# What makes an antibody bind TonB better: a residue-by-residue walkthrough

Target, Acinetobacter TonB: MQKQTAETTQKSTQQNTSVPEEKFDVSNYKPANKAPPKYPEQALDRRLEGDCTIAYTVNAQGRVENPKAQGDCHPLFVRPALQAAKQFQYQPRKVNGQAVAVQNVKNTFQFRLAGAS

Starting antibody Fv, heavy chain (HC) and light chain (LC): VH: EVQLQESGPSLVKPSQTLSLTCSVTGDSETNNMSSWIRKFPGNKLEYMGYITKSGIEFYHPSLKSRISITRDTSKNQYYLQLNSVTTEDTATYYCARDYLEYWGQGTSVTVSS VL: DIVLTQSPATLSVTPGDSVSLSCRASQSVSDYLHWYQQKSHESPRLLIKYADELESGIPSRFSGSGSGTDFTLSINSVETEDFGMYFCQQESSLLFTFGGGTKLEIK

Predicted starting complex, target first:
């Protein structure tokens, strides 16, 4: 069985490179339940489509805080995307057994018209 | 927090081009819908148009023939160019970001002979 | 263009009074209606978004209501720092438009 000596030598060098907070990949942090956003009537009337990326903090309780639209989100999609993001629930991230907030979490909502028209 | 500052001339002669700069500092992770708004004497606000980070543009229909909004992402700046100005273009000009959540302090521009 | 009509043009009050400012749209804007405050020599500041959602950092004495064409900004117990101009703005159309403003001034 490989001893702590080999893991300690690699762990000493790798401990500086494997700190969980530095290795956490926010892009893989997904909500447990995704409800789709509501398609706004004003966008339906104009047959508008688009993407809306919402960025936010996930707090220590797994809830969304301070959601904001990013990028080229059309104003009509902002409100429904913000409302959908506010409903997300995440499994809280734990560092050393303690729940922590996760910054700069993002979700891109896609507004597409159903079927070919 | 995002901060915006307008700069440019305070006096422009009729028929000339008005050129203004918006300098953006602070958090660059927010939405970058970059807008220009002006406030006429008498407190009338007019939305002039925007440019997005990807280059999508919108202009007020009455200005479309003589307005241009451009950006330089390497300098965190965006620009207003309004051609063929008249005295009716006299206003305080504001830049704004993120669906008009963040506003600059405004710059007063007079168009006069 | 969607025209927003604000009334009254000027409202003179004493600190501690409660007031309501009106904004009426020429056609429905659903709840895509926002309220801004602009004090002398300052830039506009967002107060209320989407008719009734209070912006972070804005005192709870401010509130908004309405949908469609008829909107109200309410200030419960006006404070001295509240005097200034108030504008409504719609984003239901591609062309954003503003109301003409209500000046809130000390009596």
């Amino acid at each position: 069985m490989q001893k702590q000596t080999a893991e300690t030598t690699q762990k000493s060098t790798q401990q500086n490179t494997s700190v969980p907070e530095e290795k956490f990949d926010v892009s893989n942090y997904k909500p447990a339940n995704k409800a789709p956003p509501k398609y706004p009537e004003q966008a339906l009337d104009r047959r508008l489509e688009g993407d809306c990326t919402i960025a936010y903090t996930v707090n220590a309780q797994g809830r969304v805080e301070n959601p904001k639209a990013q990028g080229d989100c059309h104003p009509l999609f902002v409100r429904p995307a913000l409302q959908a993001a506010k409903q997300f629930q995440y499994q809280p991230r734990k560092v050393n057994g303690q729940a922590v907030a996760v910054q700069n979490v993002k979700n891109t909502f896609q507004f597409r018209l159903a079927g070919a028209s | 927090e995002v901060q915006l500052q307008e700069s440019g001339p305070s006096l422009v002669k009729p028929s000339q081009t008005l050129s203004l700069t918006c300098s953006v500092t602070g958090d660059s992770e927010t939405n970058n819908m970059s807008s220009w708004i002006r406030k006429f004497p008498g407190n009338k606000l007019e939305y002039m148009g925007y440019i997005t980070k990807s280059g999508i543009e919108f202009y007020h229909p009455s200005l479309k023939s003589r307005i241009s909004i451009t950006r330089d992402t390497s300098k965190n700046q965006y620009y207003l160019q309004l051609n063929s100005v008249t005295t009716e273009d006299t206003a305080t000009y504001y830049c704004a970001r993120d669906y008009l959540e963040y506003w600059g302090q405004g710059t007063s521009v007079t168009v006069s002979s | 263009d969607i025209v927003l009509t604000q009334s009254p043009a000027t409202l003179s009050v004493t600190p501690g009074d409660s007031v309501s400012l009106s904004c009426r749209a020429s056609q429905s804007v659903s709840d895509y209606l926002h309220w801004y405050q602009q004090k002398s020599h300052e830039s506009p500041r967002l107060l209320i978004k989407y008719a009734d959602e209070l912006e972070s950092g804005i005192p709870s004495r401010f509130s908004g209501s309405g949908s469609g064409t008829d909107f109200t900004l309410s200030i419960n117990s006006v404070e001295t720092e509240d005097f200034g101009m108030y504008f409504c703005q719609q984003e239901s159309s591609l062309l954003f438009t503003f109301g003409g403003g209500t000046k809130l001034e000390i009596k």

Both the structures and the effects described here are likely but unverified predictions from a structural model, not measurements. Binder residues carry an HC or LC label and are numbered sequentially along each chain; all other residues belong to TonB.

The site combined a loop, Lys68 to His74, with helical residues including Gln42, Arg46, Pro75, Leu76, Val78 and Arg79. In the starting model, HC covered mostly the loop and Pro75, while LC covered Arg46, His74, Pro75, Leu76 and Arg79. Each step below was compared with the running best, which at first was the starting design.

## Step 1: HC p.Tyr102Asp with LC p.Ser92Arg

HC Tyr102, in CDR-H3, hydrogen-bonded to Lys68. LC Ser92, in CDR-L3, used its backbone to hydrogen-bond to Arg46. The substitutions put an acid at the first position and a large cation at the second.

The binding call for this pair against TonB was a loss, and a large one by prediction, so the running best stayed put. The model could not place either new side chain with confidence. One plausible reason is that LC Arg92 brought positive charge towards Arg46, but the two substitutions were never separated.

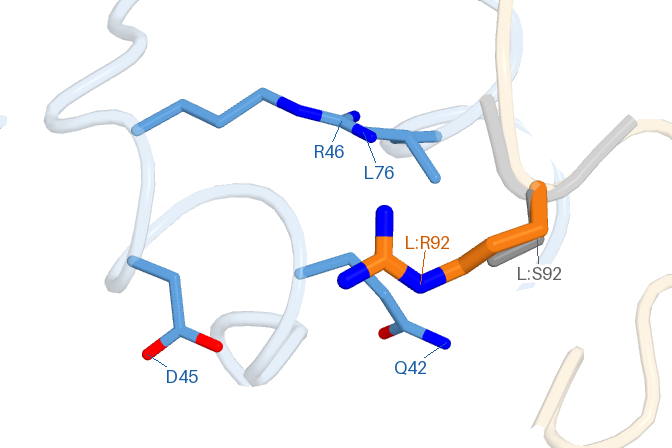
LC p.Ser92Arg laid onto the earlier design's pose, with the old side chain gray, the new one orange and target residues Gln42, Asp45, Arg46 and Leu76 blue. Dashes in these pictures mark polar contacts in a single prediction; the text goes by what most predictions agree on, which may be fewer bonds.

## Step 2: HC p.Glu29Asn with LC p.Tyr32Met

HC Glu29, in CDR-H1, formed a salt bridge with Lys106. LC Tyr32, in CDR-L1, packed against Leu76 and hydrogen-bonded to its backbone.

Applied together to this binder, the substitutions were predicted to yield a much looser binder of TonB, and neither was kept. No reliable placement emerged for Asn29 or Met32. The pair removed a negative charge and an aromatic hydroxyl-bearing ring, either of which may have mattered.

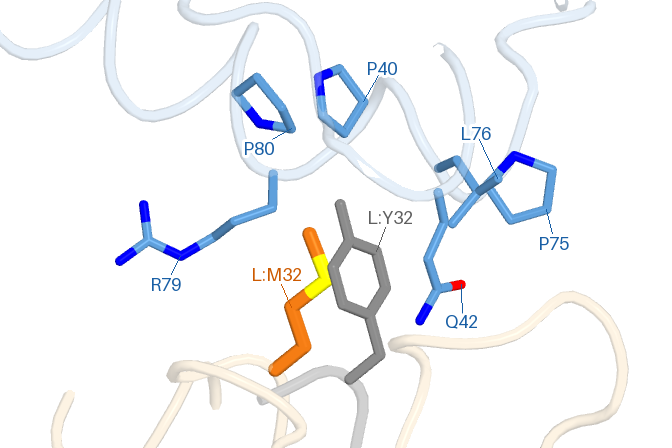
LC p.Tyr32Met near target residues Pro40, Gln42, Pro75, Leu76, Arg79 and Pro80.

## Step 3: HC p.Glu29Val with HC p.Tyr99Phe

This step revisited HC Glu29 and its salt bridge to Lys106, now with valine. HC Tyr99, in CDR-H3, packed on Pro75 and Val78 and hydrogen-bonded to the backbone of Cys73. Phenylalanine keeps the ring but drops the hydroxyl.

It was the double variant whose binding was assessed, and that binding was predicted to be much weaker than that of the running best, which was retained. The contacts of both new residues were left unresolved. The lost charge and the lost hydroxyl are both candidate causes, and the pairing hides their shares.

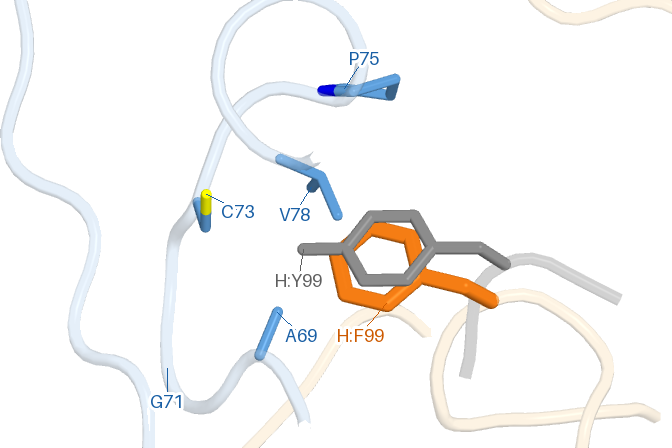
HC p.Tyr99Phe near target residues Ala69, Gly71, Cys73, Pro75 and Val78.

## Step 4: HC p.Thr52Ser with HC p.Lys53Gly

Both positions lie in CDR-H2. HC Thr52 hydrogen-bonded to Asp72, while HC Lys53 made only slight contact with that same acid. Both substitutions shortened the side chain.

The predicted binding call for the pair was a gain, and both substitutions were carried forward. Ser52 now packed on Gly71, and Gly53 had no lasting contact. HC Ser54 lost its hydrogen bond to Asp72, and LC Asp31 its packing on Arg79. In return, HC Tyr99 hydrogen-bonded to the backbone of Gln70, the LC Ser28 backbone bonded to Gln42, and LC Glu91 packed on Pro75. Smaller side chains may have allowed a better overall fit, though the local contacts alone do not show why.

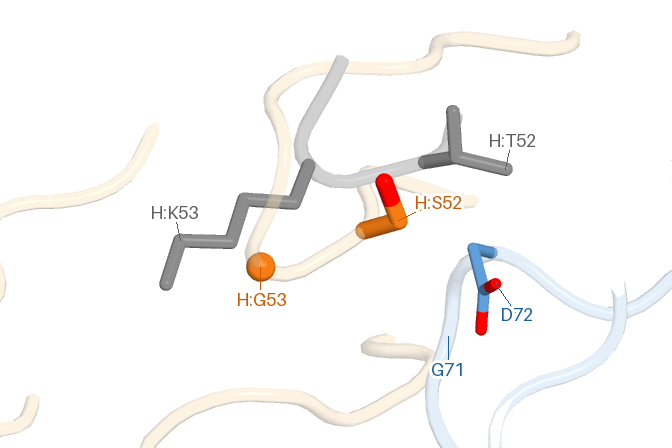
HC p.Thr52Ser and HC p.Lys53Gly near target residues Gly71 and Asp72.

## Step 5: HC p.Asn31Tyr with HC p.Ile56Leu

In the new running best, HC Asn31, in CDR-H1, packed on and hydrogen-bonded to Gln70. HC Ile56, in CDR-H2, only grazed Asp72.

Applied to this binder, the pair was predicted to yield a binder equivalent to the running best, and it was not adopted. Tyr31 packed on Gln70 and Lys106 and formed a backbone-to-backbone hydrogen bond with Gly71; Leu56 packed on Asp72. The larger aromatic surface may simply have offset the loss of asparagine's polar contact.

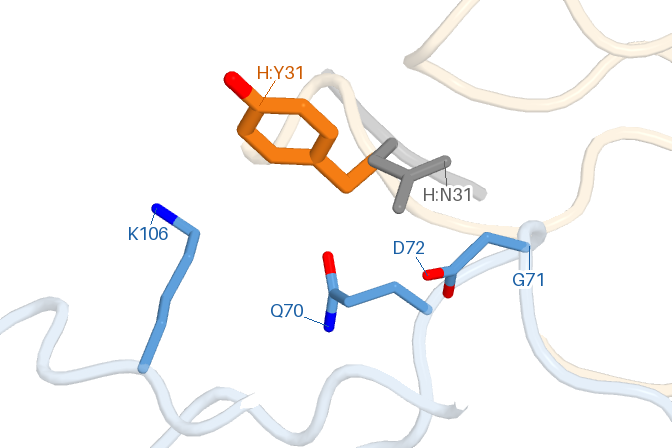
HC p.Asn31Tyr near target residues Gln70, Gly71, Asp72 and Lys106.

## Step 6: HC p.Arg97Leu with LC p.Ser92Lys

HC Arg97, in CDR-H3, had no stable contact with TonB. LC Ser92 still held Arg46 through a backbone hydrogen bond.

It was this double variant whose binding was assessed, and the prediction put it far weaker than the running best, which stood. Neither replacement could be positioned dependably. As with arginine earlier, a cation at LC 92 would sit near Arg46, so charge repulsion is a reasonable suspicion, though not an isolated one.

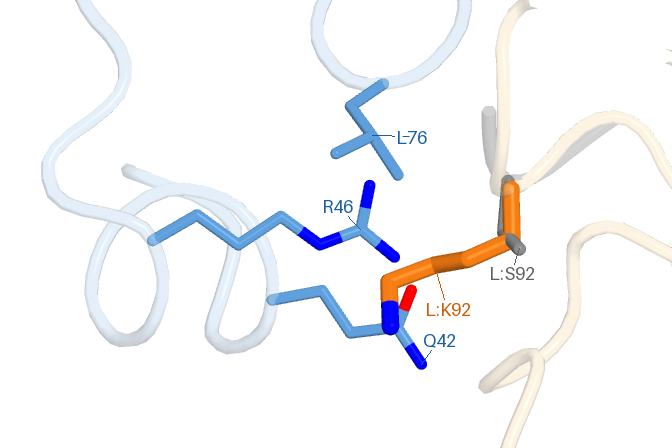
LC p.Ser92Lys laid onto the earlier design's pose, near target residues Gln42, Arg46 and Leu76.

## Step 7: HC p.Asn32Val

HC Asn32, in CDR-H1, made only marginal contact with Gly71. This single substitution exchanged a polar side chain for a nonpolar one.

The predicted binding call was a gain, and Val32 joined the running best. Val32 itself touched Lys68 and Gly71 only lightly. Around it, HC Met33 packed on Gly71, HC Ser52 exchanged its packing on Gly71 for a hydrogen bond to Asp72, and the HC Gly53 backbone bonded to that of Gly71. The benefit therefore looks indirect, perhaps through better-placed neighbors.

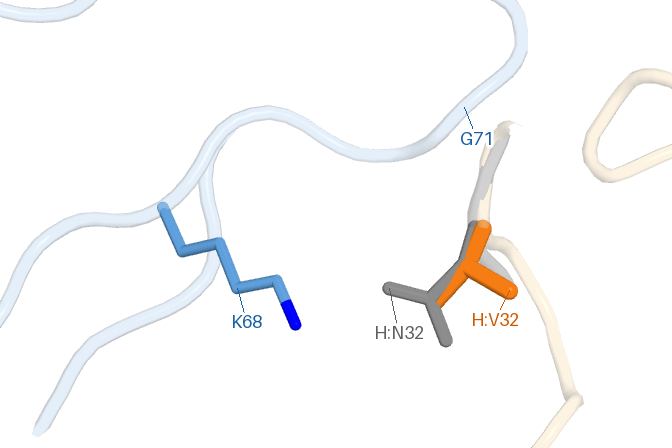
HC p.Asn32Val near target residues Lys68 and Gly71.

## Step 8: LC p.Tyr50Ile with LC p.Phe96Ala

LC Tyr50, in CDR-L2, packed on Arg79, and LC Phe96, in CDR-L3, packed on Pro75. Both substitutions removed an aromatic ring.

Applied to this binder, the pair was predicted to yield a far looser binder of TonB, and it was dropped. The model offered no trustworthy position for either residue. Loss of packing surface is the likely theme, but which ring mattered more cannot be told.

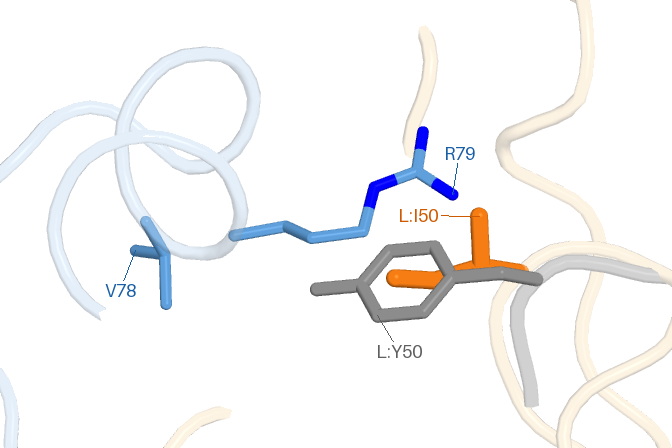
LC p.Tyr50Ile laid onto the earlier design's pose, near target residues Val78 and Arg79.

## Step 9: LC p.Phe96Tyr

Here LC Phe96, packed on Pro75, was changed alone, gaining a hydroxyl while keeping its ring.

The variant's binding was predicted to be on par with that of the running best, which remained unchanged. Tyr96 still packed on Pro75, while LC Ser92 lost a hydrogen bond to Arg46. The retained aromatic surface probably explains the tolerance.

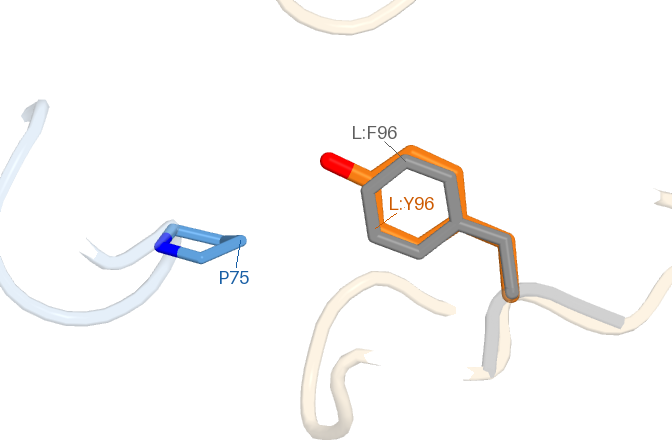
LC p.Phe96Tyr near target residue Pro75.

## Step 10: LC p.Ser28Leu with LC p.Ser92Met

LC Ser28, in CDR-L1, hydrogen-bonded to Gln42 through its backbone. LC Ser92 now hydrogen-bonded to Gln42 and Arg46, with a further backbone bond to Arg46.

The binding call for the pair was a predicted loss, so neither was kept. Leu28 held no stable contact. Met92 packed on Gln42 and kept the backbone bond, but its nonpolar side chain could not replace serine's hydrogen bonds. On HC, Asp27 and Asp98 lost salt bridges with Lys68, while Glu101 and Tyr102 gained contacts with it.

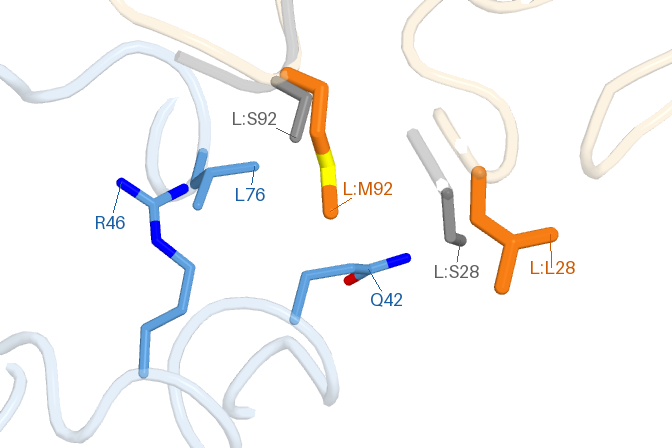
LC p.Ser92Met and LC p.Ser28Leu near target residues Gln42, Arg46 and Leu76.

## Step 11: LC p.Val29Ile with LC p.Phe96Leu

LC Val29, in CDR-L1, brushed against Gln42; LC Phe96 packed on Pro75.

Applied to this binder, the pair was predicted to yield a binder equivalent to the running best, and it was set aside. Ile29 touched Gln42 as lightly as valine had, and Leu96 lost steady contact with Pro75. LC Tyr32 packed on Gln42 but gave up its hydrogen bond to the Leu76 backbone. Leucine's remaining nonpolar bulk may have been enough at LC 96.

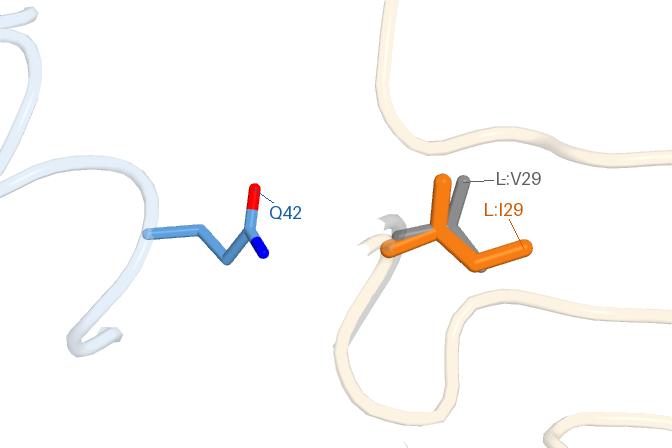
LC p.Val29Ile near target residue Gln42.

## Step 12: LC p.Tyr32Phe with LC p.Tyr50Gly

LC Tyr32 packed on Leu76 and hydrogen-bonded to its backbone, and LC Tyr50 packed on Arg79. The first substitution removed only a hydroxyl, the second an entire side chain.

It was this double variant whose binding was assessed, and that binding was predicted to be far weaker than that of the running best, which carried on. Neither residue's new contacts could be modelled with confidence. Glycine's lack of packing surface is a plausible contributor, but the two effects remain entangled.

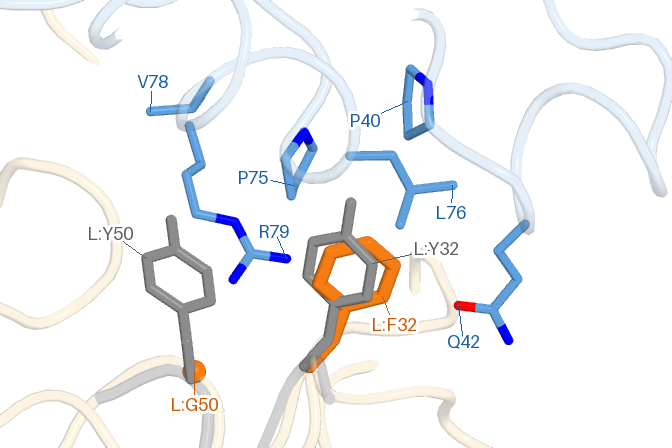
LC p.Tyr32Phe and LC p.Tyr50Gly laid onto the earlier design's pose, near target residues Pro40, Gln42, Pro75, Leu76, Val78 and Arg79.

## Step 13: HC p.Ser52Arg with LC p.Leu94Phe

HC Ser52 hydrogen-bonded to Asp72. LC Leu94, in CDR-L3, packed on His74 and Pro75.

The predicted binding call was a loss, and both substitutions were discarded. Arg52 packed on Gly71 and Asp72 and bonded to the Asp72 backbone, while Phe94 kept His74 but lost Pro75. Opposite charge near Asp72 should have helped, so the cost may lie in hydrogen bonds lost by HC Gly53 and LC Ser92.

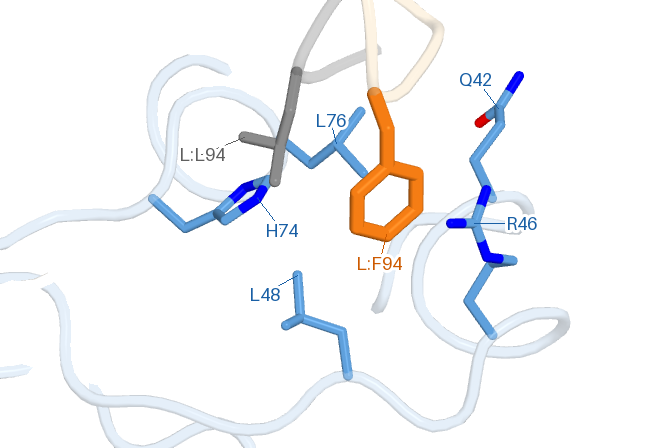
LC p.Leu94Phe, with the old binder laid onto the new pose, near target residues Gln42, Arg46, Leu48, His74 and Leu76.

## Step 14: HC p.Gly53Asp with LC p.Glu91Asp

The HC Gly53 backbone hydrogen-bonded to Asp72 and to the backbone of Gly71. LC Glu91, in CDR-L3, packed on Pro75.

Applied to this binder, the pair was predicted to yield a much looser binder, and the running best was kept. HC Asp53 lost both hydrogen bonds, while LC Asp91 still packed on Pro75. A new negative charge close to Asp72 is a likely problem, though LC Asp91 was not tested separately.

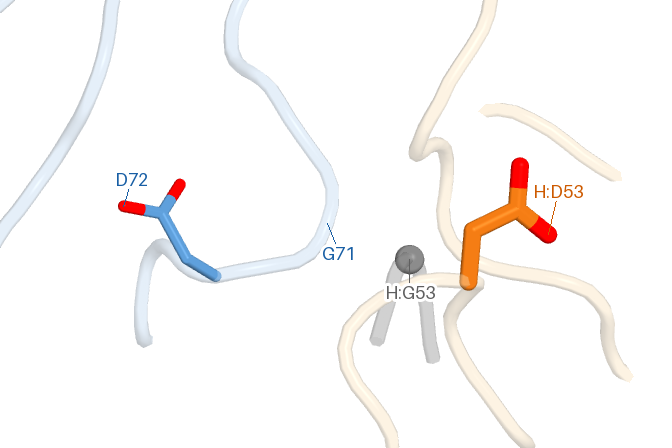
HC p.Gly53Asp near target residues Gly71 and Asp72.

## Step 15: HC p.Asp27Asn with HC p.Gly53Tyr

HC Asp27, in CDR-H1, formed a salt bridge with Lys68. HC Gly53 held Gly71 and Asp72 through its backbone.

This variant's binding was predicted to be much weaker than that of the running best, and neither substitution survived. The uncharged Asn27 had no lasting contact. Tyr53 kept the backbone bond to Asp72 but lost the one to Gly71, perhaps because of its bulk. HC Asn31 and HC Met33 also lost contacts with the loop.

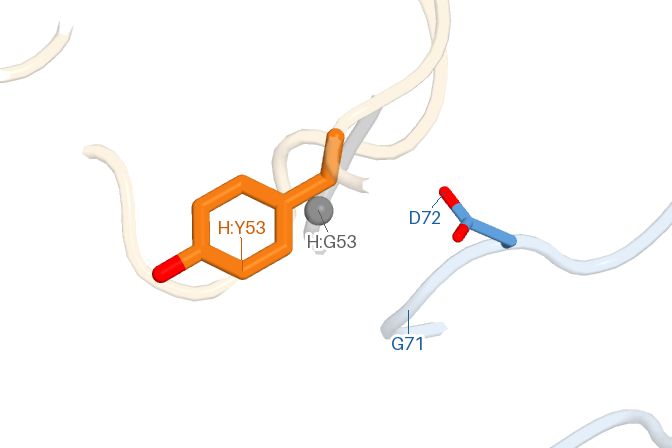
HC p.Gly53Tyr near target residues Gly71 and Asp72.

## Step 16: LC p.Tyr32Val

LC Tyr32, packed on Leu76 and bonded to its backbone, was this time changed alone.

The predicted binding call was a loss, so tyrosine stayed. Val32 only skimmed Pro75 and Leu76. LC Asp52 gained a salt bridge with Arg79, but HC Asp27 lost its own with Lys68, and LC Ser92 lost a hydrogen bond to Arg46. Valine's smaller, non-aromatic side chain probably left too little packing surface.

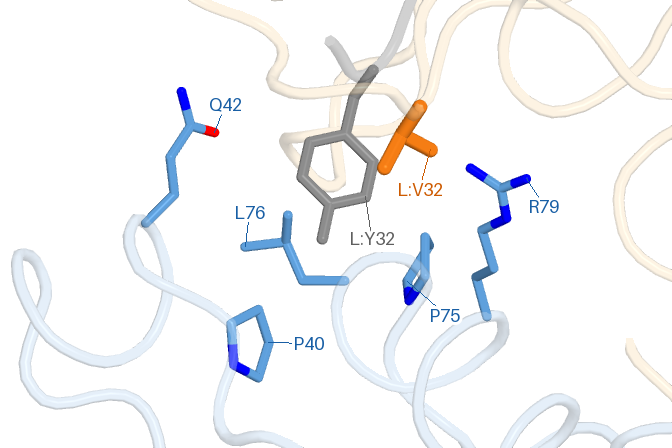
LC p.Tyr32Val near target residues Pro40, Gln42, Pro75, Leu76 and Arg79.

## Step 17: HC p.Met33Trp with LC p.Val29Ile

HC Met33, in CDR-H1, packed on Gly71, and LC Val29 lightly touched Gln42.

Applied to this binder, the pair was predicted to yield a tighter binder of TonB, and both substitutions were carried forward. Trp33 packed on Pro75 as well as Gly71, while Ile29 still only touched Gln42. LC Tyr32 again exchanged its bond to the Leu76 backbone for packing on Gln42. Tryptophan's broad aromatic surface is the likelier source of the gain, but the pair was not split.

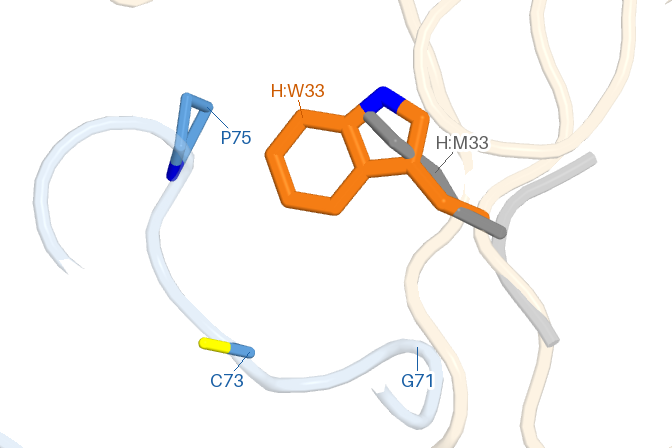
HC p.Met33Trp near target residues Gly71, Cys73 and Pro75.

## The overall best, and what this target wants

The last variant was the overall best, predicted to bind far better than the start. It carried HC p.Asn32Val, p.Met33Trp, p.Thr52Ser and p.Lys53Gly, plus LC p.Val29Ile.

Final design: VH: EVQLQESGPSLVKPSQTLSLTCSVTGDSETNVWSSWIRKFPGNKLEYMGYISGSGIEFYHPSLKSRISITRDTSKNQYYLQLNSVTTEDTATYYCARDYLEYWGQGTSVTVSS VL: DIVLTQSPATLSVTPGDSVSLSCRASQSISDYLHWYQQKSHESPRLLIKYADELESGIPSRFSGSGSGTDFTLSINSVETEDFGMYFCQQESSLLFTFGGGTKLEIK

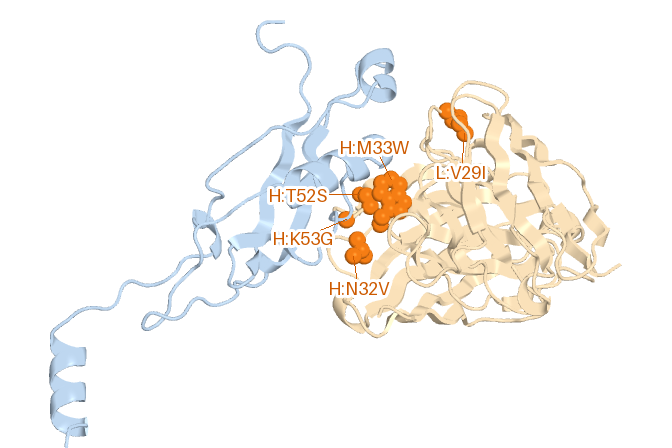
The whole final complex, with the target pale blue, the binder pale orange and the side chains that differ from the start shown as orange spheres.

On the loop, the predictions favor a compact CDR-H2: a small polar residue at HC 52 and glycine at HC 53, where the backbone can reach Gly71 and Asp72. Arginine at HC 52, and aspartate or tyrosine at HC 53, appeared only in losing pairs. Beside them, a broad aromatic at HC 33 suits Gly71 and Pro75, and valine at HC 32 helped on its own. Acids at HC 27 and HC 98 complement Lys68.

On the helical side, LC Tyr32 is best kept: valine alone weakened predicted binding. Its ring seems to matter more than its bond to the Leu76 backbone, which the final design lacks. LC Tyr50 should keep packing on Arg79, with LC Asp31 and LC Glu53 supplying opposite charge. LC Ser92 should stay small and polar near Gln42 and Arg46; arginine, lysine and methionine there all came in losing pairs. LC 96 accepts tyrosine and apparently leucine, while alanine appeared only in a pair with a large loss.

HC Tyr99 touches both loop and helix and is worth preserving, although its one substitution was paired. The safest course is to avoid extra positive charge near Arg46, negative charge near Asp72, and the loss of aromatic surface over Leu76 and Arg79.